Tuning a nanobody against a DUF3892 domain-containing protein

The starting design was a 122-residue nanobody, modelled against a DUF3892 domain-containing protein with its CDR2 loop making most of the contacts. All structures and outcomes here were predicted by computer, and none was measured.

Target: MEVENMTNRNGNKVPNQFIIIDDDENILFQSYNTIIAKIDGKNGKIFLDANYWDYSKTTGKYRNIFLNESKKETEKKIKSGEYELVDLN

Starting nanobody: QVQLVESGGGLVQPGGSLRLSCAASGFTFSINKMGWYRQAPGKQRELVARFLPKGYIRYADSVKGRFTISGDNAKNTVYLQMNSLKPEDTAVYYCNAAEVSPRNPYETDEYWGQGTQVTVSS

Here is the predicted structure of the unmutated complex.
Amino acid sequence: MEVENMTNRNGNKVPNQFIIIDDDENILFQSYNTIIAKIDGKNGKIFLDANYWDYSKTTGKYRNIFLNESKKETEKKIKSGEYELVDLN
Amino acid sequence: QVQLVESGGGLVQPGGSLRLSCAASGFTFSINKMGWYRQAPGKQRELVARFLPKGYIRYADSVKGRFTISGDNAKNTVYLQMNSLKPEDTAVYYCNAAEVSPRNPYETDEYWGQGTQVTVSS
């Protein structure tokens, strides 16, 4: 398992925003103590936490960095089923 | 019809280098679906390196710092640069493509090449 702080646009580490690479080949974004998103390491399926994926402006900002896309794009993918809302916590 | 064709294997001395290639066809190609696995005689197939969405890459601990996965979407090809080879790297190396099934998001469609032998003589 590896844990790193996320990097902002200026190349600086950001407190309380984490990238986790677990032992099952998954990549997770954690904001403070809440898992926000998961990328399945085998097939690339993306899951978002149903309750917290868009909980705050800070969560949304770093979720957008983690997914490299806008909130609008994310909402479209949730609606289409490309992203699945699940309980990650 | 999905085809994955590995090349670049061979015999090399410890400390040497090899570069594997995998040419893919028959599906909507993206490097994010692609990975390399290996299987030594009498052992289970194990991950070596694979791409993940959004620019992430996963390496097995045993190859970190020595192997580099790369790809070229325009050529439908992924590569594995293997440096500082050790006898324990001897195995058949397989190209893999994996994607979520369009019919069931809880299922994975996986495709495998026939493999290319890498032998590191001690």

Positions run sequentially along each chain, without antibody numbering. The binder's L52, P53 and Y56 lay across a largely nonpolar target surface that included I27, I39 and F66. Binder R50 hydrogen-bonded to the backbone of the target's G41–G44 loop, while K54 reached target L67, E69 and Y83. From CDR3, V100 and T108 met target N43, and Y106 met target E84.

1. The first variant changed P to F at position 53, where the proline had rested against target I39 and G44. It outperformed the start in silico by a wide margin and became the running best. F53 lay along target G41, K42, N43 and G44, and the pose shifted: binder K33 and R50 gained salt bridges to target E25, while K54 left target L67. A flat ring probably suits the exposed backbone of this glycine-containing loop, though the new pose may also have contributed.

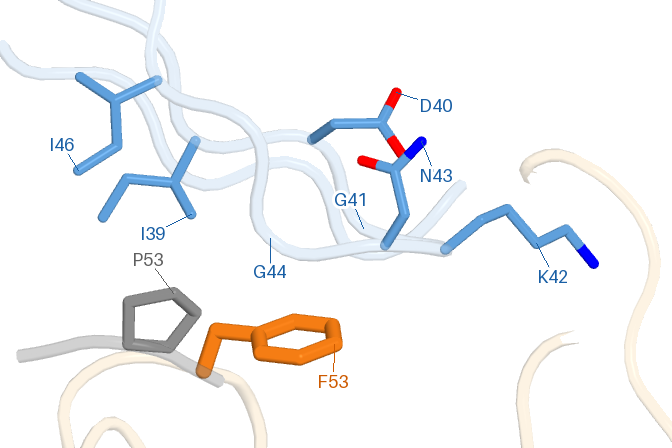
P to F at position 53 beside target I39–G44 and I46, with the old side chain gray, the new one orange and target residues blue. Each close-up shows one of several predicted models, with close polar atoms joined by dashes; a bond that most other predictions lack is treated as absent in the text.

2. Binder V100, which touched target N43, was changed to L. The mutation was predicted to be neutral and was not kept. Leucine met the same residue, so its extra carbon apparently found nothing useful.

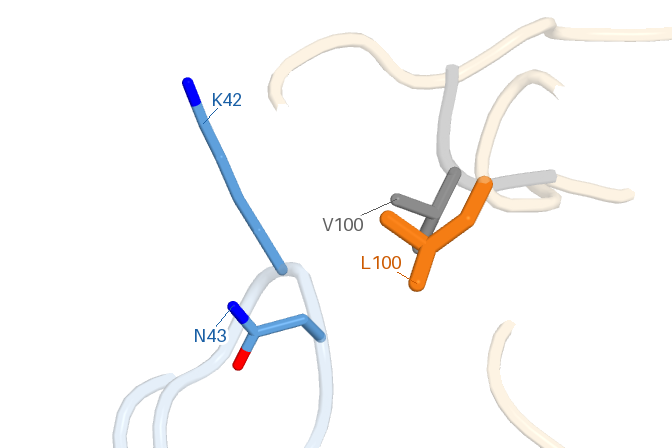
V to L at position 100, near target K42 and N43.

3. Changing R to Y at position 58 replaced a residue that formed salt bridges with target E2 and E25. This was predicted to weaken binding severely, and the variant could not be placed reliably on the target. The likely cause was the loss of a positive charge facing these acids.

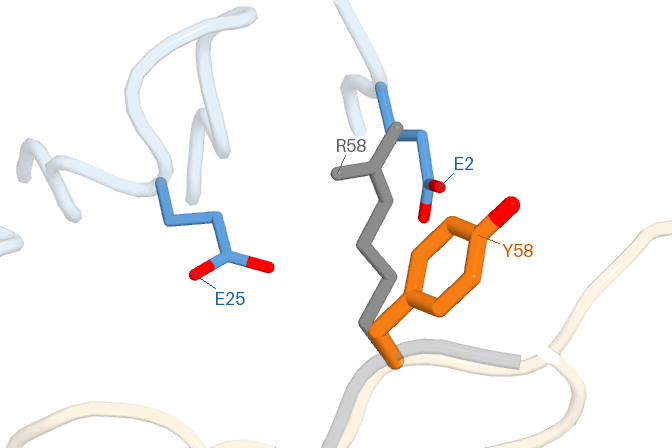
R to Y at position 58, laid onto the earlier design's pose, with target E2 and E25.

4. Binder Y106, now only grazing target K42 and N43, became D. The variant performed about as well as the running best in silico and was set aside. D106 formed a backbone hydrogen bond with target K42, but no salt bridge appeared, which may explain why the charge added nothing.

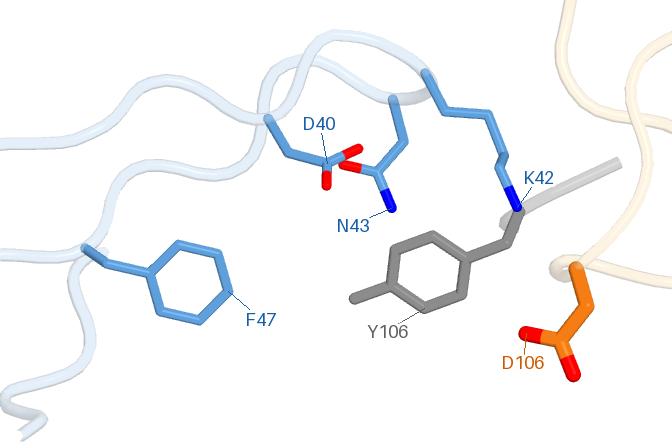
Y to D at position 106, near target D40, K42, N43 and F47.

5. Next came L to M at position 52, where leucine sat against target I21, E25 and I27. The change was expected to hurt and was dropped. Methionine lost touch with I27, suggesting that an unbranched chain filled this site less well.

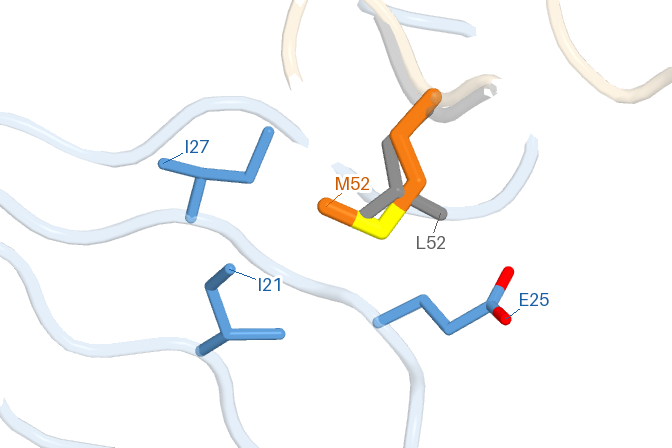
L to M at position 52, with target I21, E25 and I27.

6. This variant combined L to I at position 52, I to P at 57 and Y to K at 106. L52 had touched target I21, E25 and I27, I57 had no steady partner, and Y106 had brushed the target loop. Together they were predicted to be neutral, and none was kept. I52 retained leucine's partners, P57 grazed target E2, and K106 made no lasting contact. Isoleucine's branched shape may fit position 52, although it was not tested alone.

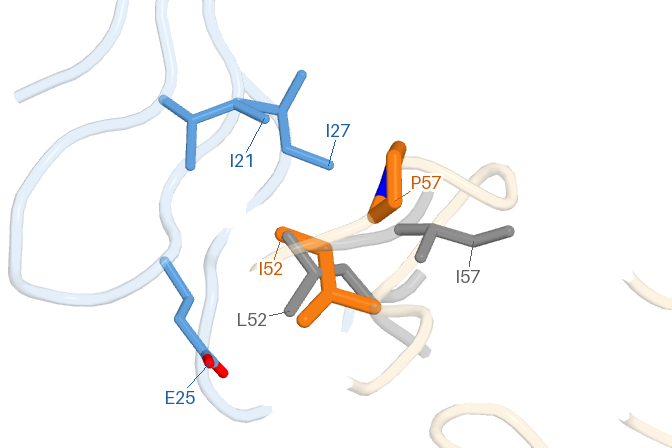
L to I at position 52 and I to P at 57, with target I21, E25 and I27.

7. Position 106, lightly touching target K42 and N43, went from Y to M. No real change in binding was predicted, so the running best stood. Methionine made a backbone hydrogen bond to K42 just as aspartate had, hinting that the side chain mattered little.

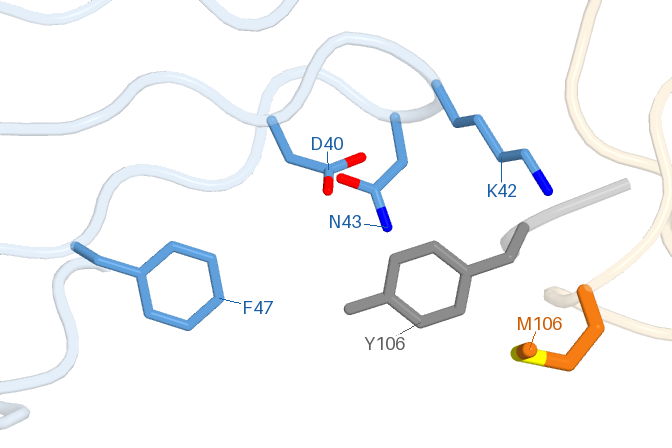
Y to M at position 106, near target D40, K42, N43 and F47.

8. Three mutations came together: F to H at position 53, V to P at 100 and T to L at 108. The old residues had touched target G41–G44, N43 and K42, respectively. The set was expected neither to help nor to hurt and was not carried forward. H53 rested against G41 and G44 and hydrogen-bonded to the backbone of G41 and K42, while P100 and L108 kept their predecessors' partners. Histidine may have traded some surface contact for polar bonds.

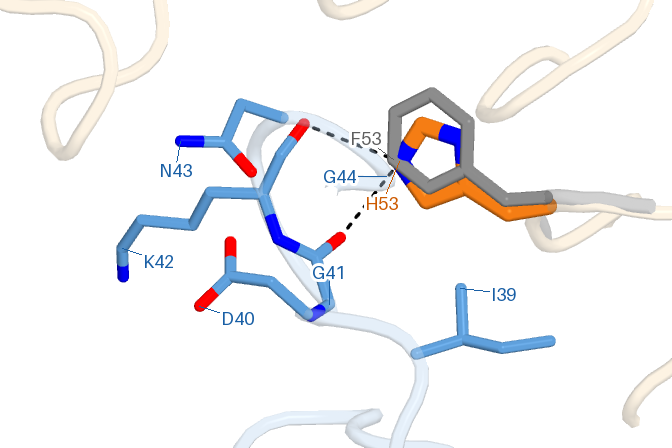
F to H at position 53, beside target I39–G44.

9. Binder K54, which in the shifted pose touched target I39, was changed to R. This was predicted to strengthen binding, and the variant became the running best. R54 kept I39 and hydrogen-bonded to the backbone of target L67. Its longer reach and broad guanidinium group probably allowed that bond, outweighing any repulsion from nearby target K77.

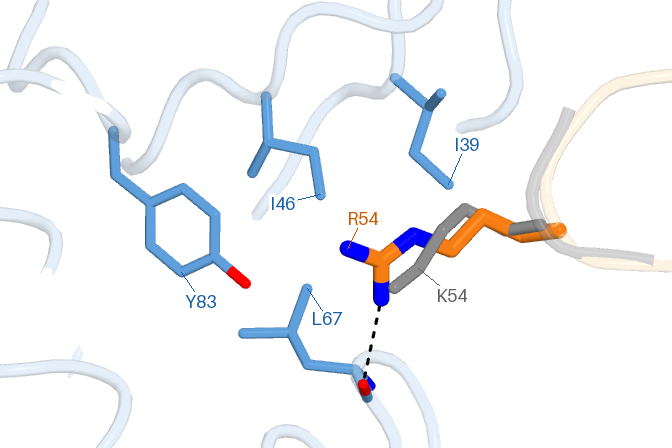
K to R at position 54, with target I39, I46, L67 and Y83.

10. Changing F to L at position 53 replaced the ring lying along target G41–G44. The variant underperformed in silico and was discarded. L53 reached only G41; binder R54 also lost its bond to target L67, and Y56 left target F66. Leucine seemed too small to cover the loop and steady its neighbors.

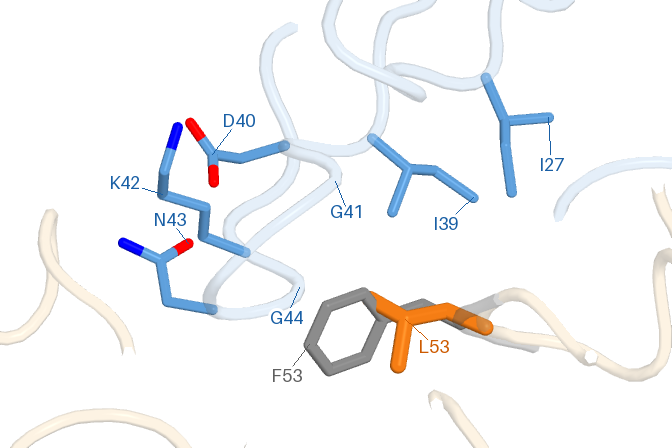
F to L at position 53, with target I27 and I39–G44.

11. Binder Y56, seated against target I19, I27 and F66, became F. The mutation was predicted to be neutral and was not adopted here. F56 kept the same partners, and binder R54 gained a hydrogen bond to target Y83. The hydroxyl appeared dispensable on this hydrophobic patch.

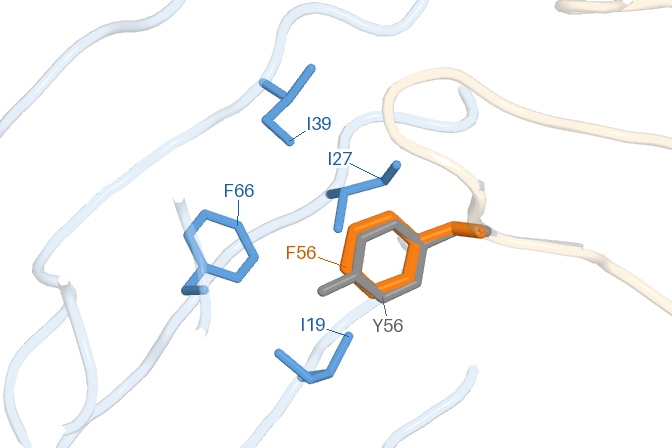
Y to F at position 56, with target I19, I27, I39 and F66.

12. At position 50, R, which formed a salt bridge with target E25, was changed to L. Predicted binding diminished, and arginine stayed. L50 made only glancing contact with E25. A new salt bridge from binder K64 to target E2 apparently did not make up for the lost one.

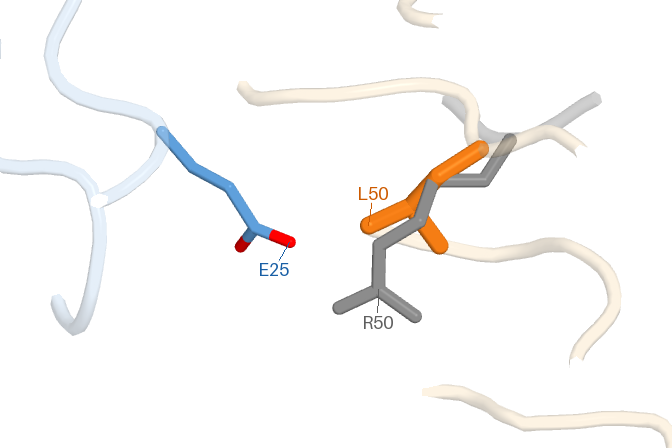
R to L at position 50, with target E25.

13. The next variant changed L to Y at position 52, in contact with target I21, E25 and I27. It was predicted to be strongly deleterious, and no dependable binding arrangement emerged. Tyrosine was probably too bulky for a site that seemed to suit compact, branched side chains.

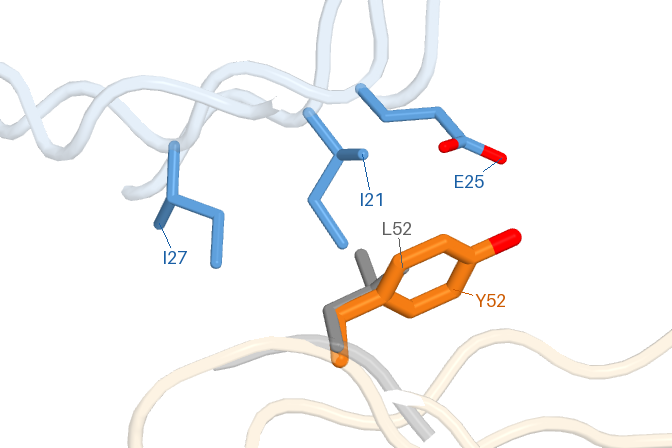
L to Y at position 52, with target I21, E25 and I27.

14. Position 56, whose ring lay on target I19, I27 and F66, went from Y to N. This was expected to hurt badly, and the model could not settle on a pose. Since phenylalanine had been tolerated, the likely problem was exchanging a large ring for a small polar group on a nonpolar surface.

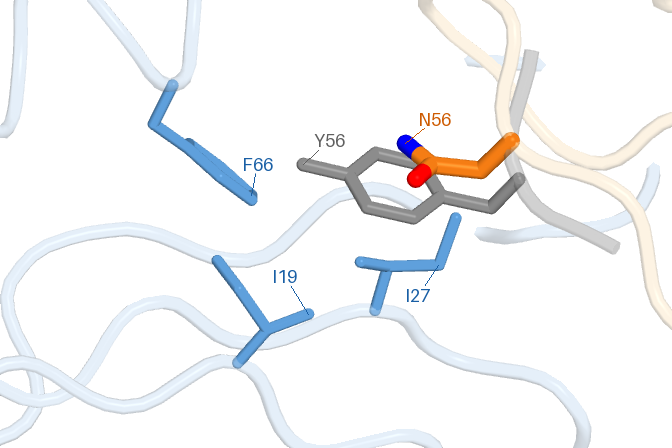
Y to N at position 56, with target I19, I27 and F66.

15. This variant combined Y to F at position 56, Y to S at 106 and T to L at 108. Y56 had contacted target I19, I27 and F66, Y106 had skimmed K42 and N43, and T108 had touched K42. The combination was predicted to boost binding and became the running best. F56 and L108 kept the old partners, S106 formed a backbone hydrogen bond with target K42, and binder V100 also reached K42, while P105 lost a backbone bond to target N43. CDR3 may have fitted better around K42, but similar contacts arose in neutral variants, so they do not explain the gain. F56 alone had been neutral, and no single mutation can be credited.

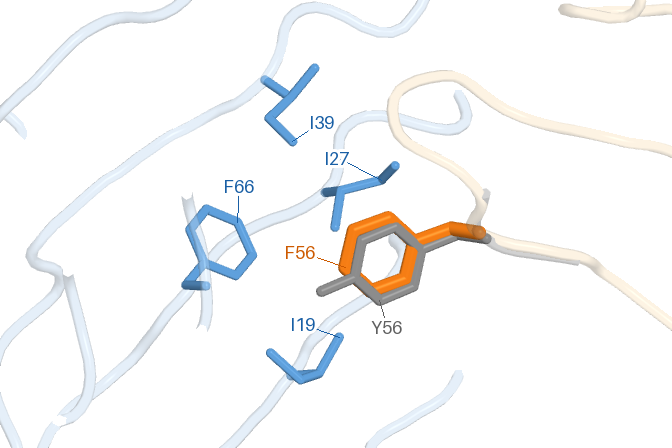
Y to F at position 56, with target I19, I27, I39 and F66.

16. On this background, binder F53, still lying along target G41–G44, was changed to L. The variant underperformed the running best in silico by a large margin and was dropped. Leucine again touched only G41, and binder R58 and V100 lost their packing with target E25 and K42, respectively. The ring seemed to support contacts well beyond its own.

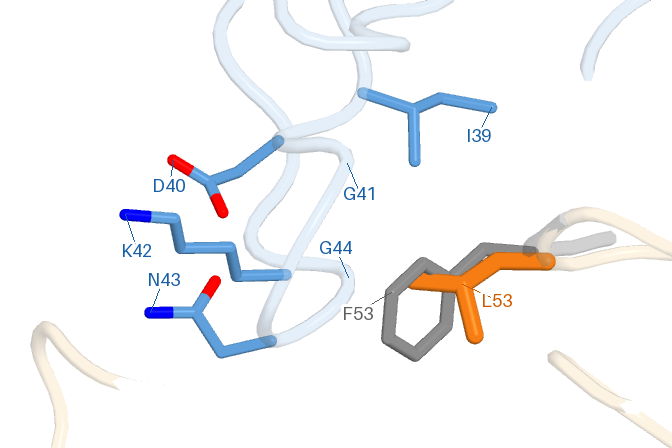
F to L at position 53, beside target I39–G44.

The best design overall was variant 15, carrying F53, R54, F56, S106 and L108. It far outperformed the start in silico, and its interface was predicted with confidence.

Final nanobody: QVQLVESGGGLVQPGGSLRLSCAASGFTFSINKMGWYRQAPGKQRELVARFLFRGFIRYADSVKGRFTISGDNAKNTVYLQMNSLKPEDTAVYYCNAAEVSPRNPSELDEYWGQGTQVTVSS

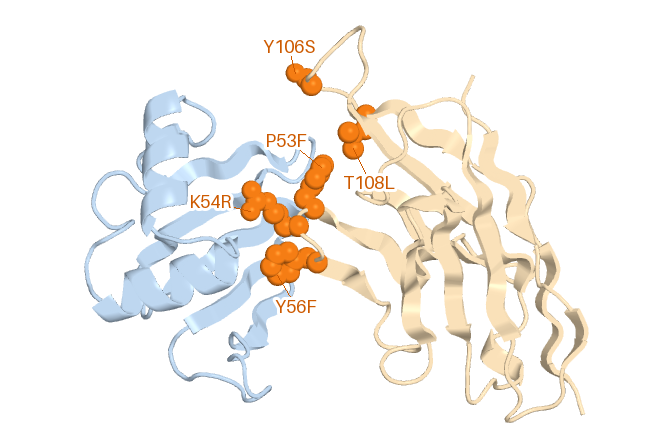
The final complex, with the target pale blue, the binder pale orange and side chains that differ from the start as orange spheres.

Against this target, the predictions favor an interface carried by CDR2. Binder position 53 wants a flat ring along the target's G41–G44 loop, with phenylalanine the best supported. Position 56 wants F or Y against target I19, I27 and F66, and position 52 a compact, branched hydrophobe against I21 and I27. Arginine is favored at 54 to reach the backbone of target L67, and at 50 and 58, where it joins binder K33 in facing the acidic patch of target E25 and E2. CDR3 positions 100, 106 and 108 appear more forgiving. The predictions argue against removing the charge at 50 or 58, methionine or a bulky ring at 52, proline or leucine at 53, and a small polar residue at 56.